Client: The site on this Burkholderiales DUF2147 domain-containing protein exposes leucine, proline, phenylalanine and tryptophan among lysines and arginines. How does a binder cover the greasy groups while accommodating the charges?

The target is: MKAALATALLLASTTAAMAQMSPVGLWRSVDDKTGEVKAEIRIEEVGNAFAGRIEKTLKKDTKADAVCDECTDDRKGKPILGLEIIRGNKILDPENGKEYRASFTPIADGKKLEVRGYLGPFWRTQVWNRAQ

The starting minibinder, 87 residues long, is: SKKYKVSKELVEEIKNILKENGLEGHAEDFYDMFGDLGDDEDVVFDVNTNPTEEDFEIFKEDGLDPLSFEELKKLLKKIIELMEKNQ

Folding the sequences together gives this model.
Amino acid sequence: MKAALATALLLASTTAAMAQMSPVGLWRSVDDKTGEVKAEIRIEEVGNAFAGRIEKTLKKDTKADAVCDECTDDRKGKPILGLEIIRGNKILDPENGKEYRASFTPIADGKKLEVRGYLGPFWRTQVWNRAQ
Amino acid sequence: SKKYKVSKELVEEIKNILKENGLEGHAEDFYDMFGDLGDDEDVVFDVNTNPTEEDFEIFKEDGLDPLSFEELKKLLKKIIELMEKNQ
């Protein structure tokens, strides 16, 4: 009796998840004038909307105990670290305490996020880089 | 839409035009968004050059008698013409 040993090669296919076409994830915010990385922002989906928090401050001059002194709502005096800057379709600028209508569009195969802040017919665009 | 590169002086002038047209709170918001950036560098922003009434909804939230849609379009056209002149 010949016993045939069948060697099964298990091909472990690892598919690197390159990026999601979604605003959800960890992003490095970038100053649209200087190109300087400012913070890491974690965006998550809450119901039909997005929520985003500053998870890490990367700007060299930001003190560890910095707070949103210019905020005028429930965020006044709160630490910049952990601050919720994205609520639904709004983004907060913690430097001036003002909220703007915003849009968040994944581009470059989900590797970048086009962040637009609106004031009526005017808008300004930043491009954030996916960190995770 | 169209992208404009404007000086801080021109941002100030646009702020003043908004003020003169009864949009003082929005003039301050405009300056904070586009003008108060710390350095003496030009500002780049985009303008919807063919706006709808929805694009002006934020200006109607002041609780004052708002400018009509036609008046807001005329004001925007004035601002666009100013920016075009200074390109």
């Amino acid at each position: 009796m010949k016993a045939a040993l069948a060697t099964a090669l298990l091909l472990a296919s690892t598919t690197a998840a390159m990026a999601q076409m979604s605003p959800v994830g960890l992003w490095r915010s970038v100053d649209d004038k200087t190109g300087e990385v400012k913070a890491e922002i974690r965006i998550e989906e809450v119901g039909n909307a997005f929520a985003g928090r500053i998870e890490k401050t990367l700007k060299k001059d930001t003190k560890a105990d910095a707070v949103c002194d210019e905020c005028t709502d429930d965020r006044k005096g709160k630490p910049i670290l952990g601050l919720e800057i994205i609520r639904g379709n709004k983004i907060l600028d913690p430097e001036n305490g003002k909220e703007y209508r915003a849009s968040f569009t994944p581009i470059a195969d989900g590797k970048k996020l086009e962040v637009r802040g609106y004031l009526g017919p005017f808008w300004r665009t930043q491009v954030w880089n996916r960190a995770q | 839409s169209k992208k404009y590169k404007v000086s801080k002086e021109l941002v100030e002038e646009i702020k003043n035009i908004l003020k003169e047209n009864g949009l003082e709170g929005h003039a301050e918001d405009f300056y904070d968004m586009f003008g108060d950036l710390g350095d003496d560098e030009d500002v780049v922003f985009d303008v919807n050059t063919n706006p709808t009434e929805e694009d002006f909804e934020i200006f109607k939230e002041d609780g004052l008698d708002p400018l009509s849609f036609e008046e807001l379009k005329k004001l925007l056209k004035k601002i666009i013409e100013l920016m075009e002149k200074n390109q």

Consultant: It surrounds the target's Leu119, Pro121 and Phe122 with nonpolar side chains, pairs a strand with target Trp123, and offers two aspartates to target Lys98. All structures here are computed, and every effect on binding is a judgment from a model's rating of the predicted interface, not a measurement. Each mutant is compared with the template, meaning the best design so far.

Client: What does F34L do in the binder's second helix?

Consultant: It is predicted to be harmful. Phe34 lies against target Phe122, Trp123 and Arg124, whereas leucine keeps no steady contact. The smaller side chain probably cannot span that surface, so Phe34 stays.

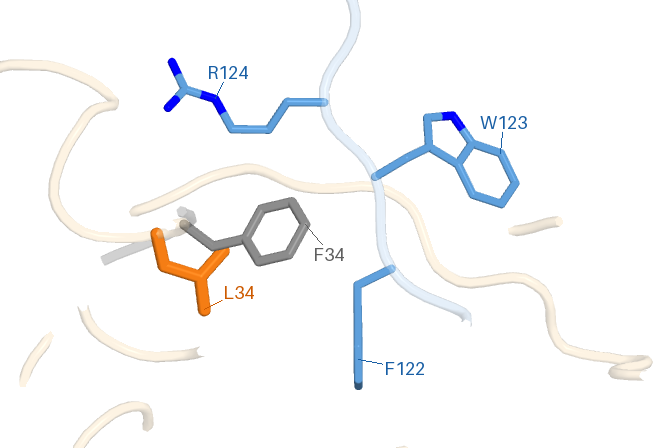
F34L beside target Phe122, Trp123 and Arg124, with the old side chain gray, the new one orange and target residues blue. Dashes in these pictures mark polar contacts in a single prediction; the text follows the consensus of the predictions, so the two can differ.

Client: And L76F, in the fourth helix?

Consultant: This swap is also predicted to be harmful. Both side chains touch target Pro121 and Phe122, while binder Phe59 shifts from target Pro121 to Leu119. The bulkier ring may disturb its neighbors' packing.

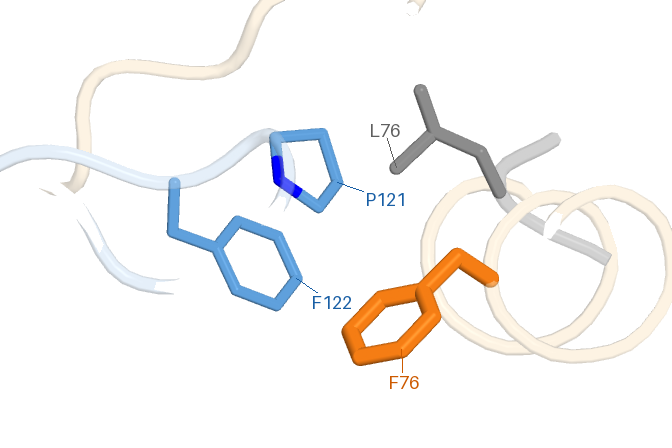
L76F with target Pro121 and Phe122.

Client: What about H26F, in the second helix?

Consultant: The prediction is that it is helpful. Histidine only grazes target Leu119, but phenylalanine rests on both Leu119 and Phe122. A nonpolar ring plausibly suits these greasy residues better than a polar one. This mutant becomes the template.

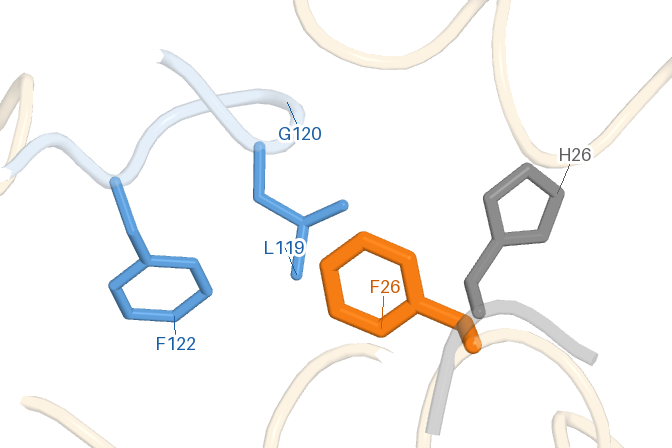
H26F with target Leu119, Gly120 and Phe122.

Client: How does F34D/D46M/I58Y fare?

Consultant: It is predicted to be very harmful. Asp34 makes a backbone hydrogen bond to target Arg124 but lacks the old ring's packing, and Tyr58 loses isoleucine's contact with target Leu119. Met46 preserves the strand pairing. A charge beside the nonpolar patch is a likely cost, though the three swaps cannot be separated.

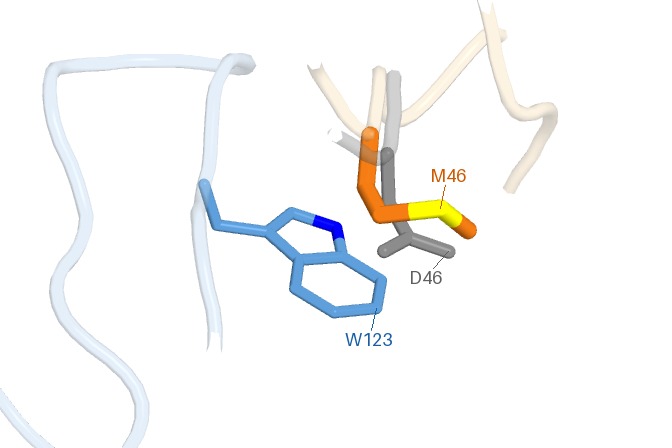
D46M with target Trp123.

Client: What happens with F59Y, in the third helix?

Consultant: That one is predicted to be helpful. Phe59 has no steady target contact in the template, while tyrosine settles against target Gly120 and Pro121. Binder Phe26 also reaches Gly120, and binder Ile58 meets target Arg101, suggesting a better fit around the loop. The template now carries H26F/F59Y.

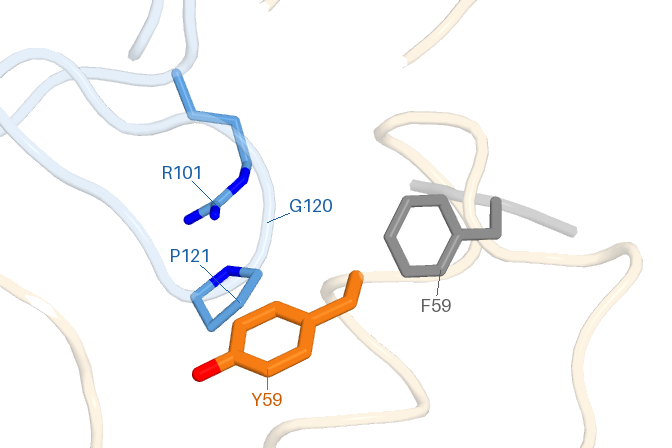
F59Y with target Arg101, Gly120 and Pro121, the old binder laid onto the new pose.

Client: And D29F/F30I/Y59Q?

Consultant: Together they are predicted to be severely harmful. In the template, Asp29 forms a salt bridge with target Lys98, Phe30 touches target Phe122, and Tyr59 covers the target loop. The mutant cannot be placed reliably on the target, so its contacts are unknown. Removing a charge pair and two existing rings may simply be too much.

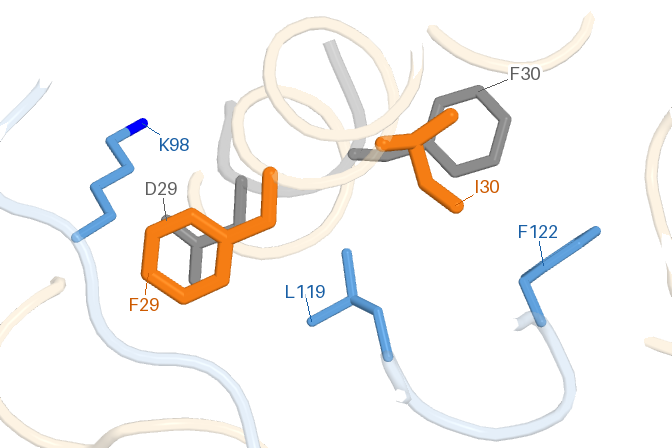
D29F/F30I with target Lys98, Leu119 and Phe122.

Client: What is the call on S1L/D29E/Y59S?

Consultant: Very harmful, by prediction. Glu29 keeps the negative charge yet loses the salt bridge to target Lys98, and Ser59 touches target Gly120 but no longer Pro121. Leu1 sits on target Trp123 as serine does. Either loss could matter, but neither is isolated.

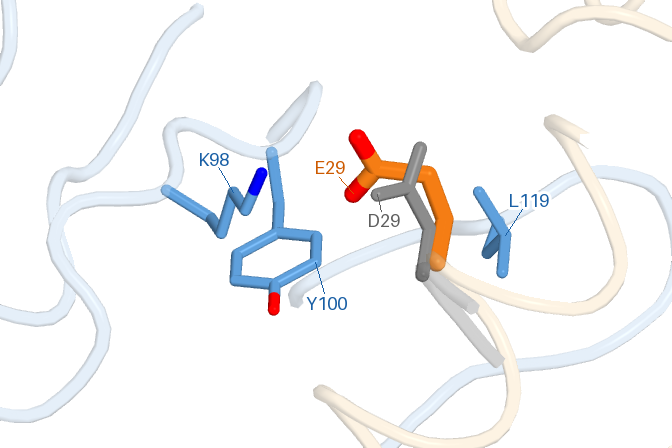
D29E with target Lys98, Tyr100 and Leu119.

Client: Does S1Q alone do anything, at the binder's amino terminus?

Consultant: It is predicted to be harmless, with no real gain. Glutamine and serine both lean on target Trp123, so that contact seems undemanding. The template keeps Ser1.

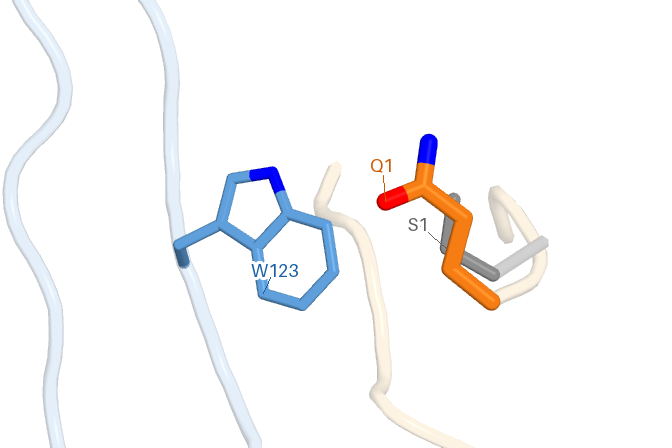
S1Q with target Trp123.

Client: How about the charge reversal D36K, in a binder loop?

Consultant: The predicted effect is neutral. Neither side chain holds a steady target contact here, which may be why the charge matters little. Asp36 is retained.

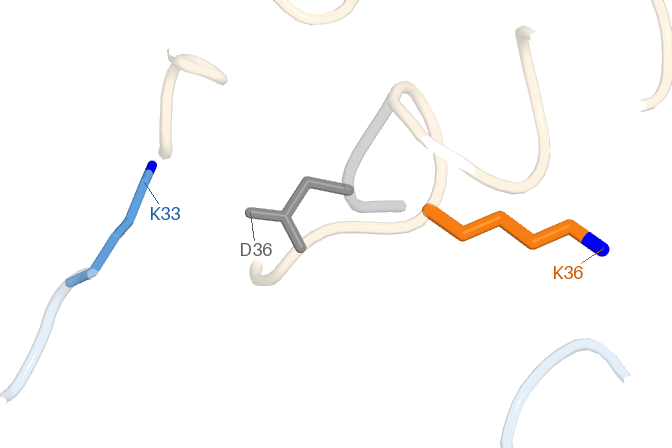
D36K with target Lys33.

Client: And D46E, in the binder's second strand?

Consultant: This is predicted to be harmless, but no improvement. Glutamate keeps the backbone hydrogen bond with target Trp123 and adds a salt bridge to target Arg116. That charge pair may barely repay the cost of shedding water, and the swap is not carried forward.

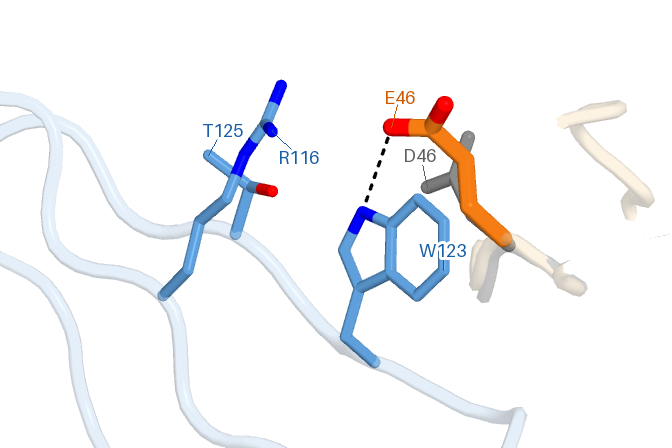
D46E with target Arg116, Trp123 and Thr125.

Client: What comes of E9K/D42E/F45L?

Consultant: The combination is predicted to be helpful. Binder position 9 stays clear of the target, position 42 still only brushes target Lys33, and Leu45 touches target Phe122 as the ring does. Elsewhere, binder Met33 gains target Leu119, and binder Asp36 gains a backbone hydrogen bond to target Lys33. The contacts single out no swap, and all three enter the template.

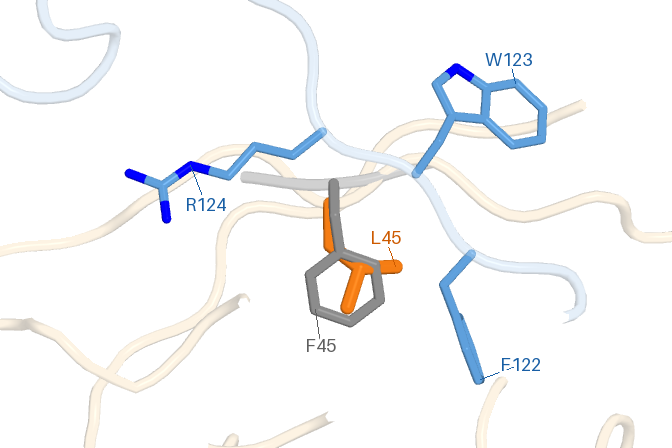
F45L with target Phe122, Trp123 and Arg124.

Client: Where does S1A/E28A/V47S land?

Consultant: It is predicted to be harmless, about level with the template, which stays. Ala1 still meets target Trp123, Ser47 still meets target Phe122, and position 28 remains at the fringe of target Lys98. Smaller side chains appear sufficient here.

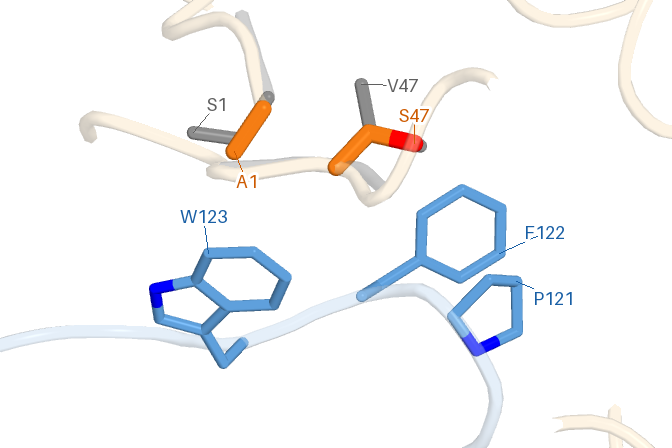
S1A/V47S with target Pro121, Phe122 and Trp123.

Client: And a larger residue in that strand, V47I?

Consultant: Again the prediction is neutral. Isoleucine takes over valine's contact with target Phe122, while binder Leu76 loses its own contact with that ring. The position seems tolerant of size, and Val47 remains.

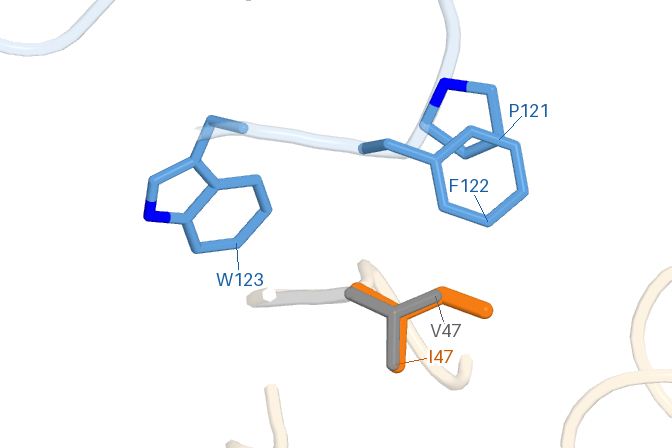
V47I with target Pro121, Phe122 and Trp123.

Client: What about S1R/F26I/Y59I?

Consultant: These swaps are predicted to be harmful. Both rings lie on the target loop in the template, but Ile26 hardly reaches target Leu119 and Ile59 has no lasting contact. Arg1 brings a positive charge near target Arg116, and binder Asp62 loses its salt bridge to target Arg101 and its hydrogen bond to Gly120. Lost contacts and repulsion may both contribute.

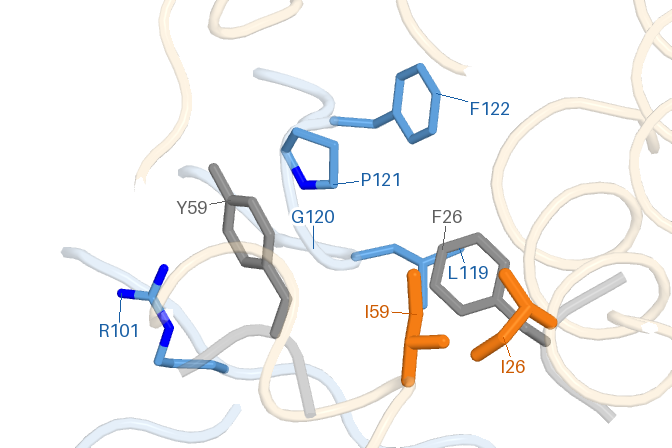
F26I/Y59I with target Arg101, Leu119, Gly120, Pro121 and Phe122.

Client: How does I58N do, in the third helix?

Consultant: It is predicted to be harmless, without benefit. Isoleucine rests against target Arg101 and asparagine scarcely touches it, so this packing probably adds little. The template is unchanged.

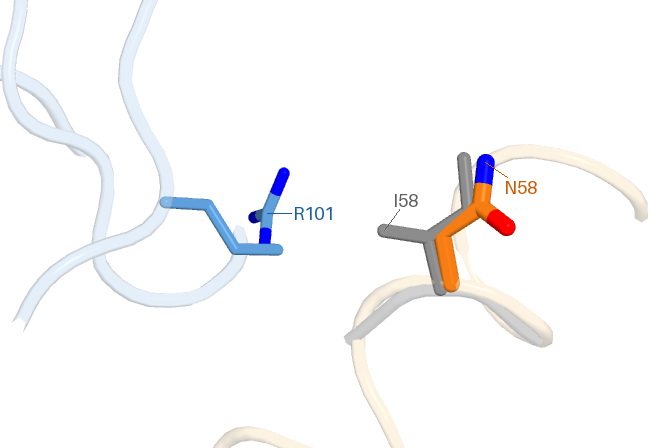
I58N with target Arg101.

Client: And E28I/D36S/L76Y?

Consultant: That mutant is predicted to be harmful. Ser36 gives up aspartate's salt bridge and backbone hydrogen bond to target Lys33, while position 28 stays peripheral. Tyr76 adds a hydrogen bond to the backbone of target Pro121, but binder Tyr59 loses that proline. This echoes L76F and could reflect crowding, though the blame may be shared.

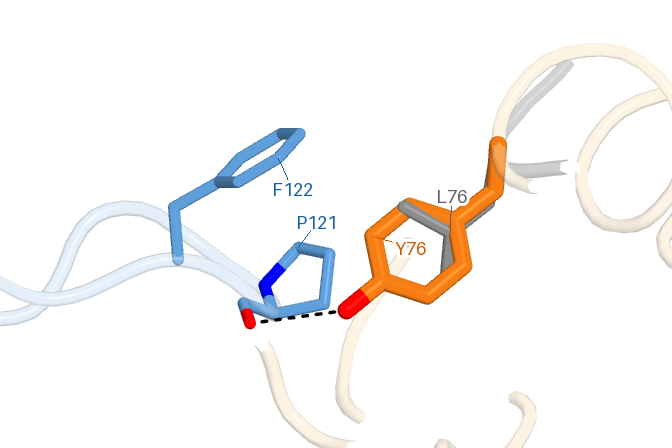
L76Y with target Pro121 and Phe122.

Client: Which design comes out best overall?

Consultant: The one carrying E9K/H26F/D42E/F45L/F59Y. Its predicted binding is far better than the starting design's, and its interface is modelled with confidence.

Its sequence is: SKKYKVSKKLVEEIKNILKENGLEGFAEDFYDMFGDLGDDEEVVLDVNTNPTEEDFEIYKEDGLDPLSFEELKKLLKKIIELMEKNQ

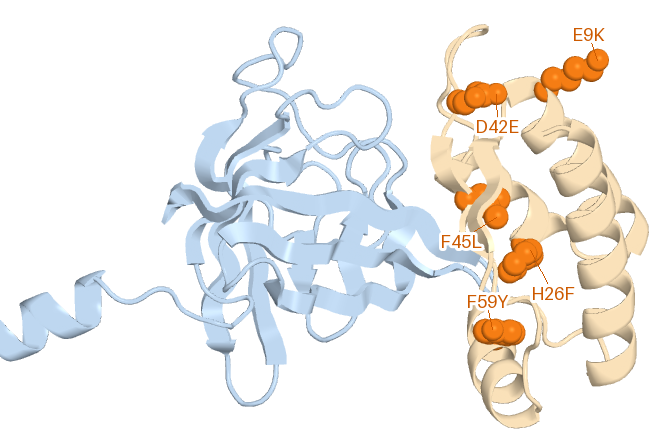
The whole final complex, with the target pale blue, the binder pale orange and side chains that differ from the start as orange spheres.

Client: So what does this target want from a binder?

Consultant: The predictions favor a fitted, largely nonpolar cover over the target stretch from Leu119 to Trp123. On the binder, that means aromatic rings at Phe26, Phe34 and Tyr59, and leucine at position 76, each supported by a single swap. Binder Phe30, Met33, Leu45 and Ile79 complete the cover, while the backbones of positions 46 and 48 bond to target Trp123 and Pro121.

Around the edge, binder Asp29 and Asp32 pair with target Lys98, Asp62 with target Arg101, and Asp36 with target Lys33, although their individual worth is less certain. Binder positions 1, 47 and 58 tolerate some variation, and an extra salt bridge from position 46 brings no predicted gain. The predictions disfavor replacing the three key rings with smaller side chains, putting a ring at position 76, and combinations that break the Asp29 salt bridge.